# Antibody variants against an S1 motif domain-containing protein

The starting design is an antibody Fv modelled in complex with an S1 motif domain-containing protein. Residues are numbered sequentially along each chain, without an antibody numbering scheme.

Starting design: VH: EVQLVQSGAEVKKPGESLKISCKGSGYNFAYSAIGWVRQMPGKGLEWMGIIWIGDSDIRYSPSFQGQVTISADKSISTAYLQWSSLKASDTAMYYCARGVGSYHAHHALAYWGQGTLVTVSS VL: QSVLTQPPSVSGAPGQRVTISCTGSSSNIGGGSNVHWYQQLPGTAPKLLIYGNKYRPSGVPDRFSGSKSGTSASLAITGLQSEDEADYYCQSYDELLDTAVFGGGTKLTVL

Target: MTKFKCVKSTSSSEYSPKVGDVIEGRIMHVERRGKIEPRILLSKVSDRKDANGNPYFGEGENIPLEGGIWSWEEVK

Co-folded model of the target and the binder:
Amino acid sequence: MTKFKCVKSTSSSEYSPKVGDVIEGRIMHVERRGKIEPRILLSKVSDRKDANGNPYFGEGENIPLEGGIWSWEEVK
Amino acid sequence: EVQLVQSGAEVKKPGESLKISCKGSGYNFAYSAIGWVRQMPGKGLEWMGIIWIGDSDIRYSPSFQGQVTISADKSISTAYLQWSSLKASDTAMYYCARGVGSYHAHHALAYWGQGTLVTVSS
Amino acid sequence: QSVLTQPPSVSGAPGQRVTISCTGSSSNIGGGSNVHWYQQLPGTAPKLLIYGNKYRPSGVPDRFSGSKSGTSASLAITGLQSEDEADYYCQSYDELLDTAVFGGGTKLTVL
Repeated sequence: MTKFKCVKSTSSSEYSPKVGDVIEGRIMHVERRGKIEPRILLSKVSDRKDANGNPYFGEGENIPLEGGIWSWEEVK
Repeated sequence: EVQLVQSGAEVKKPGESLKISCKGSGYNFAYSAIGWVRQMPGKGLEWMGIIWIGDSDIRYSPSFQGQVTISADKSISTAYLQWSSLKASDTAMYYCARGVGSYHAHHALAYWGQGTLVTVSS
Repeated sequence: QSVLTQPPSVSGAPGQRVTISCTGSSSNIGGGSNVHWYQQLPGTAPKLLIYGNKYRPSGVPDRFSGSKSGTSASLAITGLQSEDEADYYCQSYDELLDTAVFGGGTKLTVL
């Protein structure tokens, strides 16, 4: 399993991942509308909680590696 | 506490314009999304669209694209839904609602306004 | 026809367990889109009951639970109470339509 650090965040919500947050998963690729996109397949729930106290990201969910609200880089 | 307060009930005639409002309080409005949901009398819920307030990114359901306009005014923490020319078939309850704030729950609507009843009849 | 199919009605006696199904397709639930559930009591706005397939908002009792498998999702209500009599809606995202969609709704009657 690989760790990824948030390096860009365009959200200032107190619940959103921040620059420096770390998540665990592996890279996967998905095809959406003719494009192949890299995503992080999460291997466990995030430590960060939403407003309800539930994980902000769920286990087995996938999120964009970049190009959305956040950008992530592999921690080597 | 998070609250969404919608404008009052409307009785309109076909062909008239209308703009209804949804005012948020108890959270940072500019960093949220507001969804709009229609419920025709005796019917189920229909997704109309959503606005991400911070970057004014607006997404419409195909059934409502070109039929309504979604907008917001950050300075007064208010989202809007408007028609340029109402039809009798627009008679419905209209809800605004705010998301949970989780990435994979973008379209989950946690905090709902009380609804605005719009009646369009000749 | 709704993109997400729910039974029009279900019923159960107080204390029983009921389930409400939500059947989609490969363009929504089967493609990995999360499922959310709403309760609508008569004359009121909908209330979020379950989001992200299985998570409960604060204040929703644990006798409500959700699950997802294949192209379908299920809401389970245990210890059924008269106050659970309501309409229930599932919601997911459809990749072909590029929009969120609701199920047609299920009326739960408590006998």

In CDR-H3, heavy-chain Y103 lies against target Y56, F57, I63 and W70, flanked by heavy-chain S102 and H104. Light-chain Y51, Y55, R56 and S58 follow the target loop from D50 to P55, while light-chain N34 hydrogen-bonds to target E61. Light-chain E95 forms salt bridges with target R32 and R33, and light-chain D98 also pairs with the latter. Heavy-chain Y31 reaches target S12.

All structures here are predicted, and all changes in binding are computed from them rather than measured. The starting design serves as the current lead until another outranks it.

## 1. Heavy-chain V100Y and light-chain Y51N

Heavy-chain V100Y with light-chain Y51N scores below the current lead. The valine only grazes target D50 and N52, whereas light-chain Y51, a framework residue, hydrogen-bonds to target D50 and N54 and rests against N52. The variant cannot be placed reliably, but asparagine may be too short to stand in for that tyrosine.

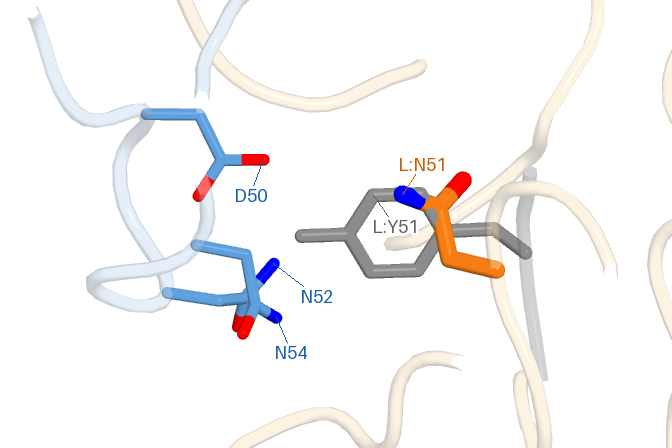
Light-chain Y51N overlaid on the earlier pose, with the old side chain gray, the new one orange, and target D50, N52 and N54 blue. Throughout, dashed lines are the polar contacts of just the one model drawn; the description keeps to bonds found in a majority of the models.

## 2. Light-chain R56H and E95D

Predicted binding is essentially unchanged by light-chain R56H and E95D, so neither is kept. The arginine bonds to target N54 through its backbone, which histidine could also do. Aspartate preserves the negative charge facing target R32 and R33. Both points may explain the tolerance, although the variant's pose is uncertain.

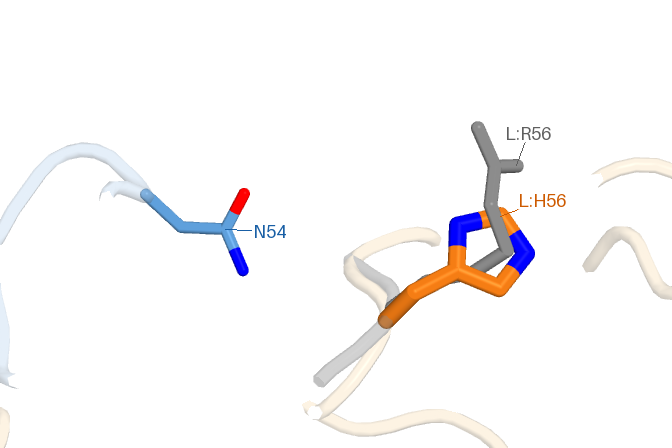
Light-chain R56H beside target N54.

## 3. Heavy-chain H104Q and light-chain E95K

The design carrying heavy-chain H104Q and light-chain E95K ranks about level with the current lead, which stays. The histidine contacts target F57 and E61, and the glutamate pairs with target R32 and R33. No dependable pose emerges, but tolerance of a charge reversal suggests that those salt bridges contribute little here.

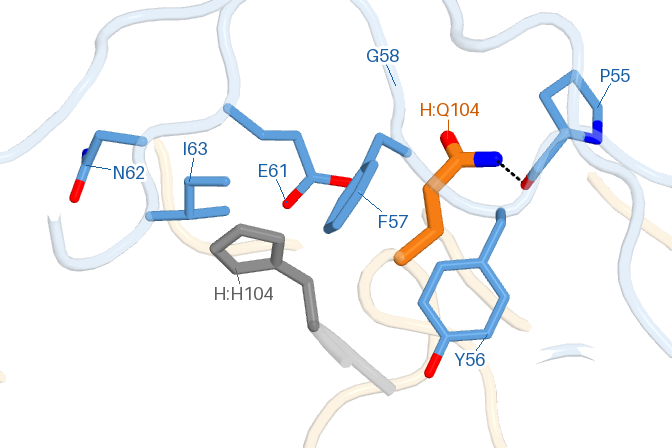
Heavy-chain H104Q near target Y56, F57 and E61.

## 4. Heavy-chain S102K and H104L

Together, heavy-chain S102K and H104L are predicted to weaken binding. The serine hydrogen-bonds to target D50 and sits against Y56. Lysine could in principle pair with that aspartate, and leucine could cover target F57, but their shapes may fit poorly. The new contacts cannot be established.

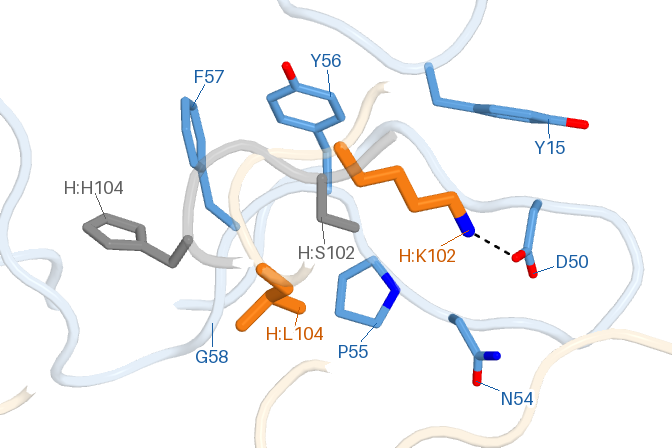
Heavy-chain S102K and H104L with target D50, Y56 and F57.

## 5. Heavy-chain H104Q and light-chain N34S

Combining heavy-chain H104Q with light-chain N34S leaves predicted binding about the same, and the current lead stands. Both original residues contact target E61, the asparagine through a hydrogen bond. Glutamine and serine can both donate hydrogen bonds and may remain acceptable neighbors for the carboxylate, though there is no reliable pose to confirm it.

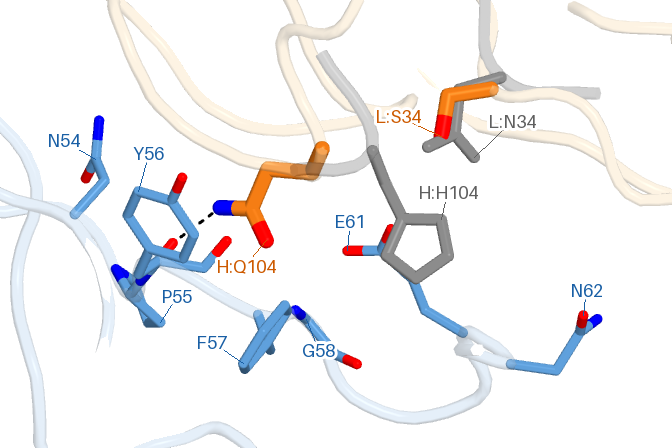
Heavy-chain H104Q and light-chain N34S near target F57, E61 and N62.

## 6. Heavy-chain G101L and H104W

With heavy-chain G101L and H104W, the design ranks lower than the current lead. The glycine only skims target Y56, and the histidine lies against target F57 and E61. Both mutations add bulk, and losing glycine restricts the backbone. Crowding or strain in CDR-H3 is plausible, but the variant's placement is unresolved.

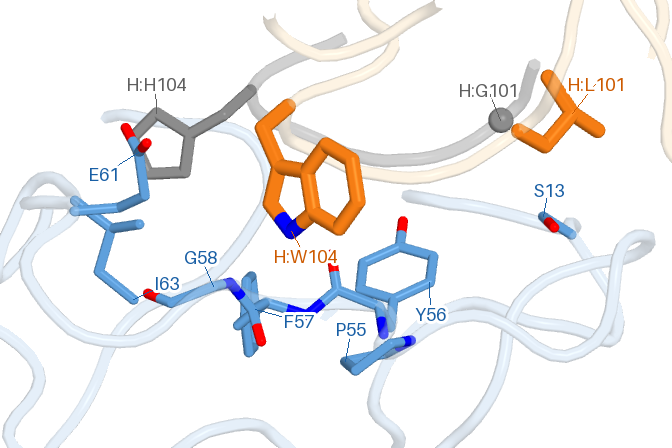
Heavy-chain G101L and H104W with target S13, Y56, F57 and E61.

## 7. Heavy-chain V100P and H104I

Heavy-chain V100P with H104I scores far above the current lead and replaces it. Isoleucine retains the contact with target F57, and its backbone now hydrogen-bonds to that of target Y56. Proline merely brushes target Y15 and N52. Elsewhere, heavy-chain A33 and W52 settle against target Y15, and heavy-chain Y31 gains a main-chain hydrogen bond with target E14.

Proline and β-branched isoleucine both limit backbone freedom, so they may hold CDR-H3 in a shape that seats the heavy chain better. Their contributions cannot be separated.

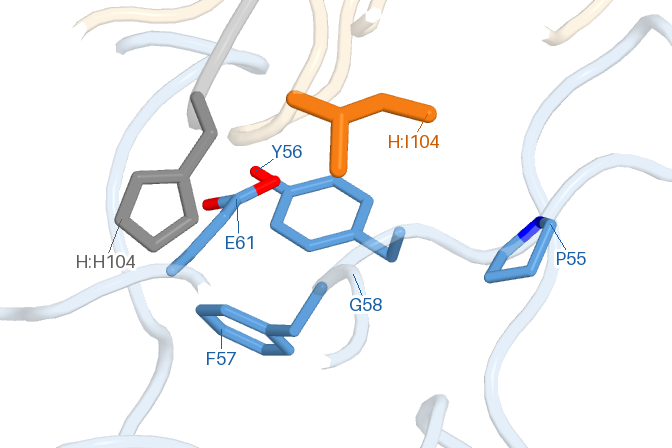
Heavy-chain H104I near target Y56, F57 and E61, with the old binder overlaid on the new pose.

## 8. Heavy-chain Y31K and G54A

Adding heavy-chain Y31K and G54A improves predicted binding, and both are carried forward. Lysine keeps the tyrosine's contact with target S12 and its main-chain bond to E14, suggesting that the ring is dispensable. Where glycine hardly reaches target S12, alanine rests against S13. Its methyl group may improve the fit, while lysine may benefit from the nearby negative charge of target E14.

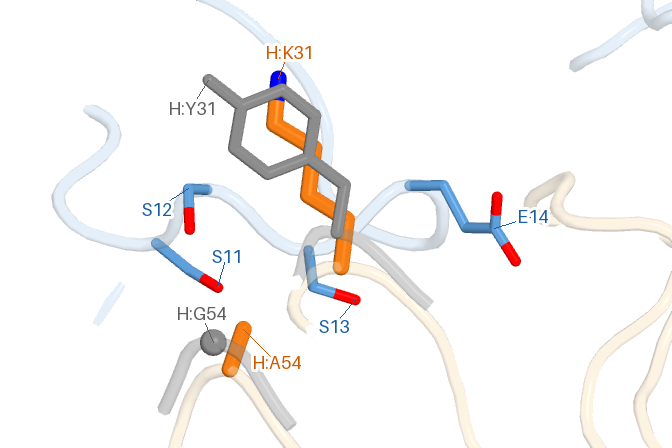
Heavy-chain Y31K and G54A along target S11, S12, S13 and E14.

## 9. Heavy-chain G99A and light-chain N34D

Heavy-chain G99A with light-chain N34D scores far below the current lead. The glycine backbone hydrogen-bonds to target Y15, and the asparagine to target E61. Aspartate would replace a hydrogen-bond donor with a negative charge beside that glutamate, while alanine may crowd the base of CDR-H3. Without a trustworthy pose, either explanation remains possible.

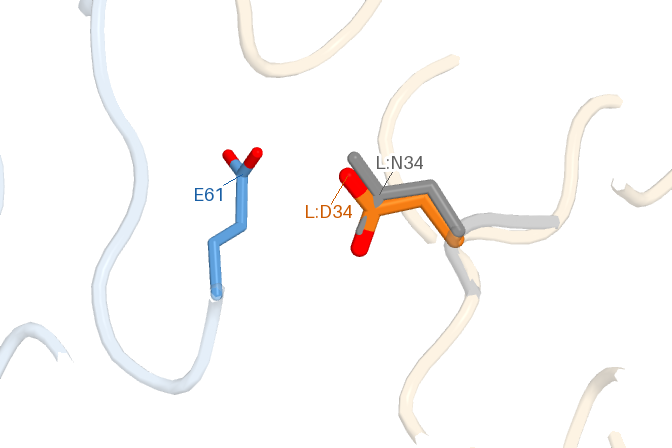
Light-chain N34D beside target E61, overlaid on the earlier pose.

## 10. Heavy-chain I104V and H106R

Heavy-chain I104V and H106R are jointly predicted to strengthen binding, making this design the current lead. Valine keeps the main-chain bond to target Y56 and fits against Y56, F57 and G58. Arginine exchanges the histidine's contact with target Y15 for a salt bridge to E61, which the isoleucine previously touched. The smaller valine may leave room for this pairing.

Heavy-chain S32 also gains a hydrogen bond to target E14, while heavy-chain A33 and S102 lose their packing against target Y15 and D50, respectively.

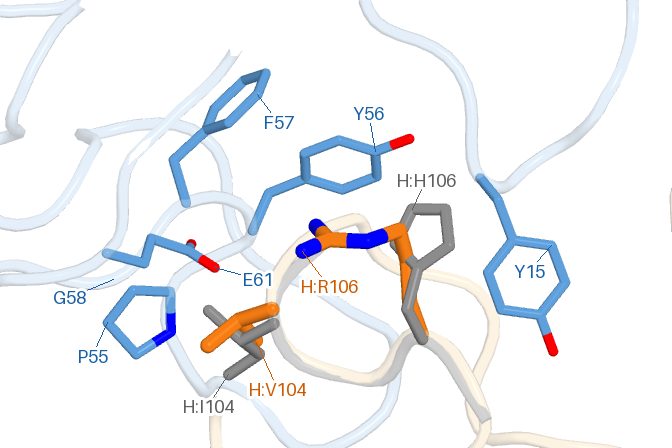
Heavy-chain I104V and H106R among target Y15, Y56, F57, G58 and E61.

## 11. Heavy-chain D55T and light-chain D98Y

After heavy-chain D55T and light-chain D98Y, predicted binding is reduced. Threonine loses the hydrogen bond to target S11 and finds no lasting partner. Tyrosine lies against target R33 and hydrogen-bonds to it, but gives up the salt bridges to R32 and R33. Light-chain E95 also loses the salt bridge it makes with target R39 in the current lead. The neutral contacts appear insufficient to offset these losses.

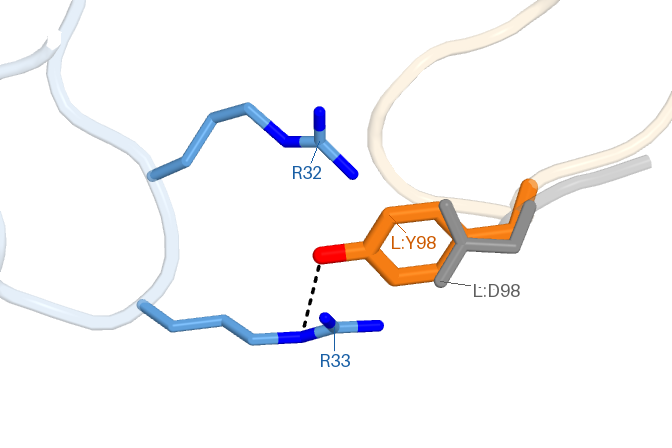
Light-chain D98Y beside target R32 and R33.

## 12. Heavy-chain K31E and A54R

The design with heavy-chain K31E and A54R ranks lower than the current lead. Both new residues hydrogen-bond to target S12, but the main-chain bond to E14 and the packing against S13 disappear. Heavy-chain D55 and G99 also lose their bonds to target S11 and Y15, respectively. An acid near target E14, or a long side chain in place of alanine, may unsettle the fit along this loop.

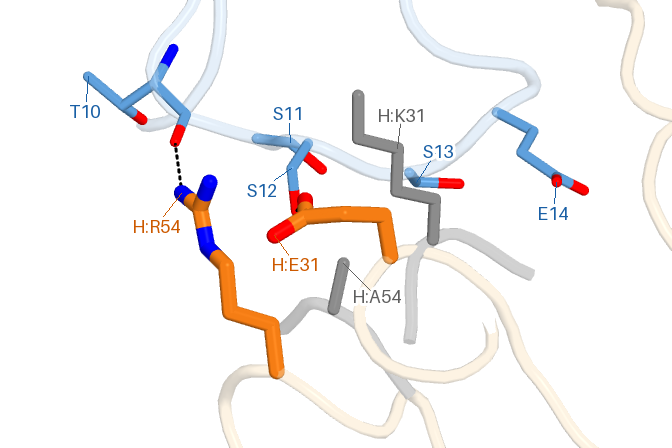
Heavy-chain K31E and A54R along target T10 to E14.

## 13. Heavy-chain Y103F and light-chain E95F

Pairing heavy-chain Y103F with light-chain E95F is predicted to weaken binding. Heavy-chain F103 preserves the tyrosine's contacts and adds target P17, so the contacts reveal no cost of removing the hydroxyl. Light-chain F95 leans on target R32 in place of the salt bridge to R39, and light-chain D98 loses its pairing with target R32. Those electrostatic losses may contribute, but neither mutation is tested alone.

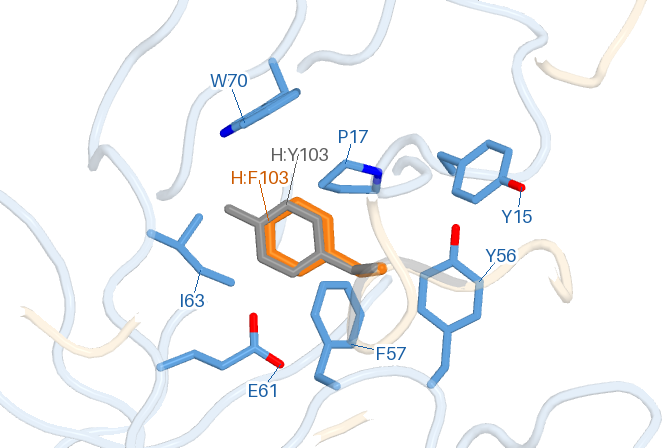
Heavy-chain Y103F among target P17, Y56, F57, I63 and W70.

## 14. Light-chain Y51H and K54R

Light-chain Y51H and K54R together score below the current lead. Tyrosine hydrogen-bonds to target D50, N52 and N54, whereas the shorter histidine scarcely reaches this loop. Arginine keeps the lysine's charge but loses its salt bridge to target E59, and light-chain S58 releases target N52. Reach and geometry seem to matter here beyond aromatic character or charge.

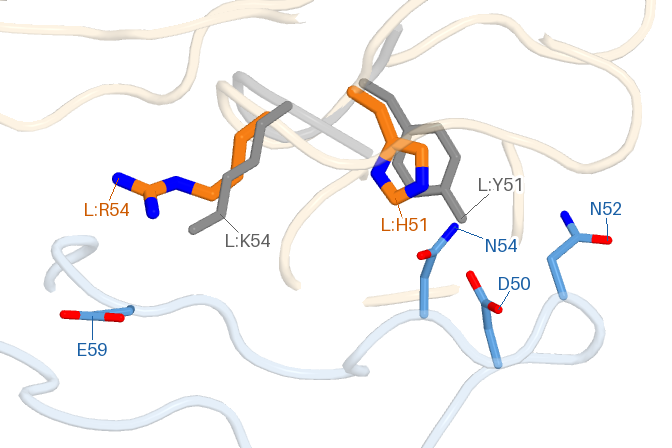
Light-chain Y51H and K54R with target D50, N52, N54 and E59.

## 15. Heavy-chain G101E and light-chain R56N

With heavy-chain G101E and light-chain R56N, predicted binding is reduced. Asparagine retains the backbone bond to target N54, and glutamate, like glycine, makes only glancing contact. However, the pose shifts, separating heavy-chain K31 from target S12 and breaking the bonds from heavy-chain K31 and S32 to target E14. Added bulk or repulsion from that target glutamate may drive the movement.

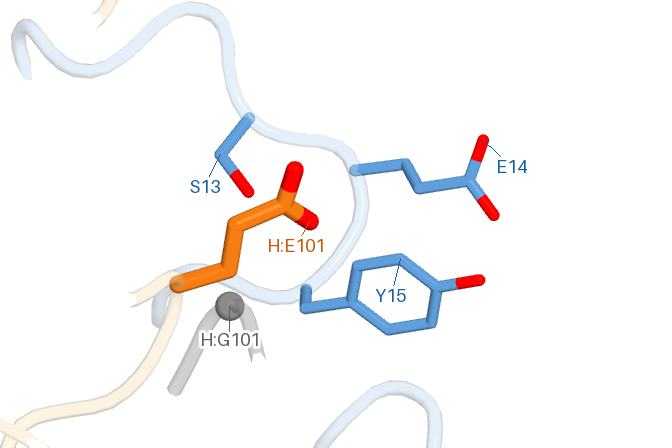
Heavy-chain G101E near target S13, E14 and Y15.

## 16. Heavy-chain V104H and light-chain E95F

The combination of heavy-chain V104H and light-chain E95F ranks lower than the current lead. Histidine keeps the main-chain bond to target Y56 and adds a hydrogen bond to the P55 backbone, but no longer covers F57. Phenylalanine lies against target R32 and R39 without the former salt bridge, and heavy-chain R59 comes close to the like-charged target R32. Lost hydrophobic packing may be part of the cost.

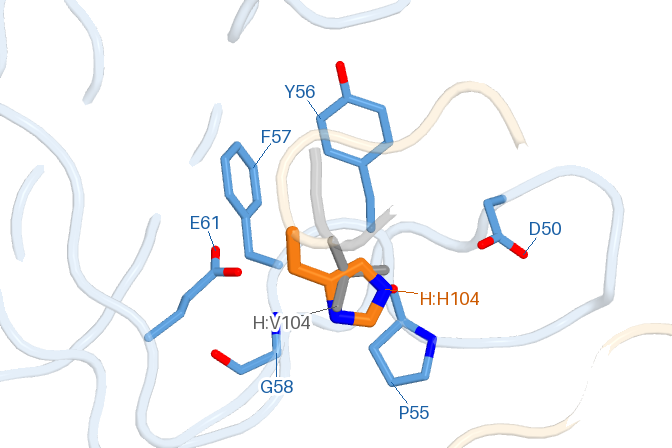
Heavy-chain V104H beside target P55, Y56, F57, G58 and E61.

## 17. Heavy-chain W52F and light-chain E95F

Heavy-chain W52F with light-chain E95F scores about level with the current lead and is not adopted. The smaller heavy-chain ring still meets target Y15, as does heavy-chain A33 once more. Light-chain F95 trades the salt bridge for packing against target V30 and R39, while heavy-chain R59 approaches target R32 and R33. Unless heavy-chain W52F compensates for it, light-chain E95F seems to cost little, which points toward the heavy-chain mutations in designs 13 and 16.

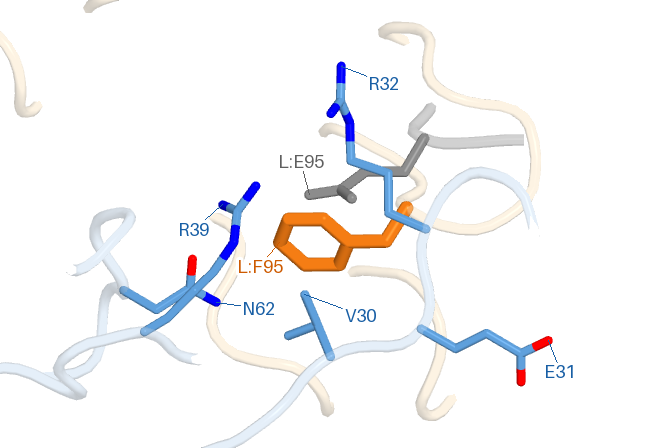
Light-chain E95F near target V30, R32 and R39.

## The highest-ranked design and what the target favors

Design 10 ranks highest, far above the starting design, and its interface is predicted with confidence. It carries heavy-chain Y31K, G54A, V100P, H104V and H106R, with the light chain unchanged.

Its sequence: VH: EVQLVQSGAEVKKPGESLKISCKGSGYNFAKSAIGWVRQMPGKGLEWMGIIWIADSDIRYSPSFQGQVTISADKSISTAYLQWSSLKASDTAMYYCARGPGSYVARHALAYWGQGTLVTVSS VL: QSVLTQPPSVSGAPGQRVTISCTGSSSNIGGGSNVHWYQQLPGTAPKLLIYGNKYRPSGVPDRFSGSKSGTSASLAITGLQSEDEADYYCQSYDELLDTAVFGGGTKLTVL

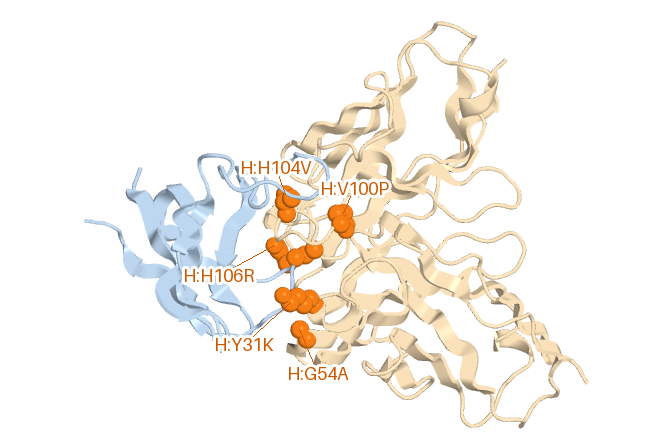
The whole complex, with the target pale blue, the binder pale orange, and side chains that differ from the start as orange spheres.

The predictions favor a CDR-H3 that bonds to the backbone of target Y56 and covers the surrounding hydrophobic surface. Heavy-chain Y103 supplies the ring against target F57, I63 and W70. A β-branched hydrophobic residue appears to suit heavy-chain position 104, alongside proline at 100 and an arginine at 106 that pairs with target E61. Along target S11 to Y15, the favored heavy-chain residues are K31, S32, an aromatic at 52, a small A54 and D55, with R98 balancing the charge of target E14.

On the light chain, the predictions favor Y51 for hydrogen bonds to target D50, N52 and N54, and a neutral donor at position 34 facing target E61. Light-chain K54 complements target E59, and light-chain D98 complements target R32 and R33. Light-chain position 95 appears more permissive, despite its salt bridge.

The lower-ranked designs argue against enlarging heavy-chain G99 or G101, removing the hydroxyl of heavy-chain Y103, shortening light-chain Y51, or placing acids near target E14 and E61. Because the mutations come in pairs, each preference at a single position remains an inference.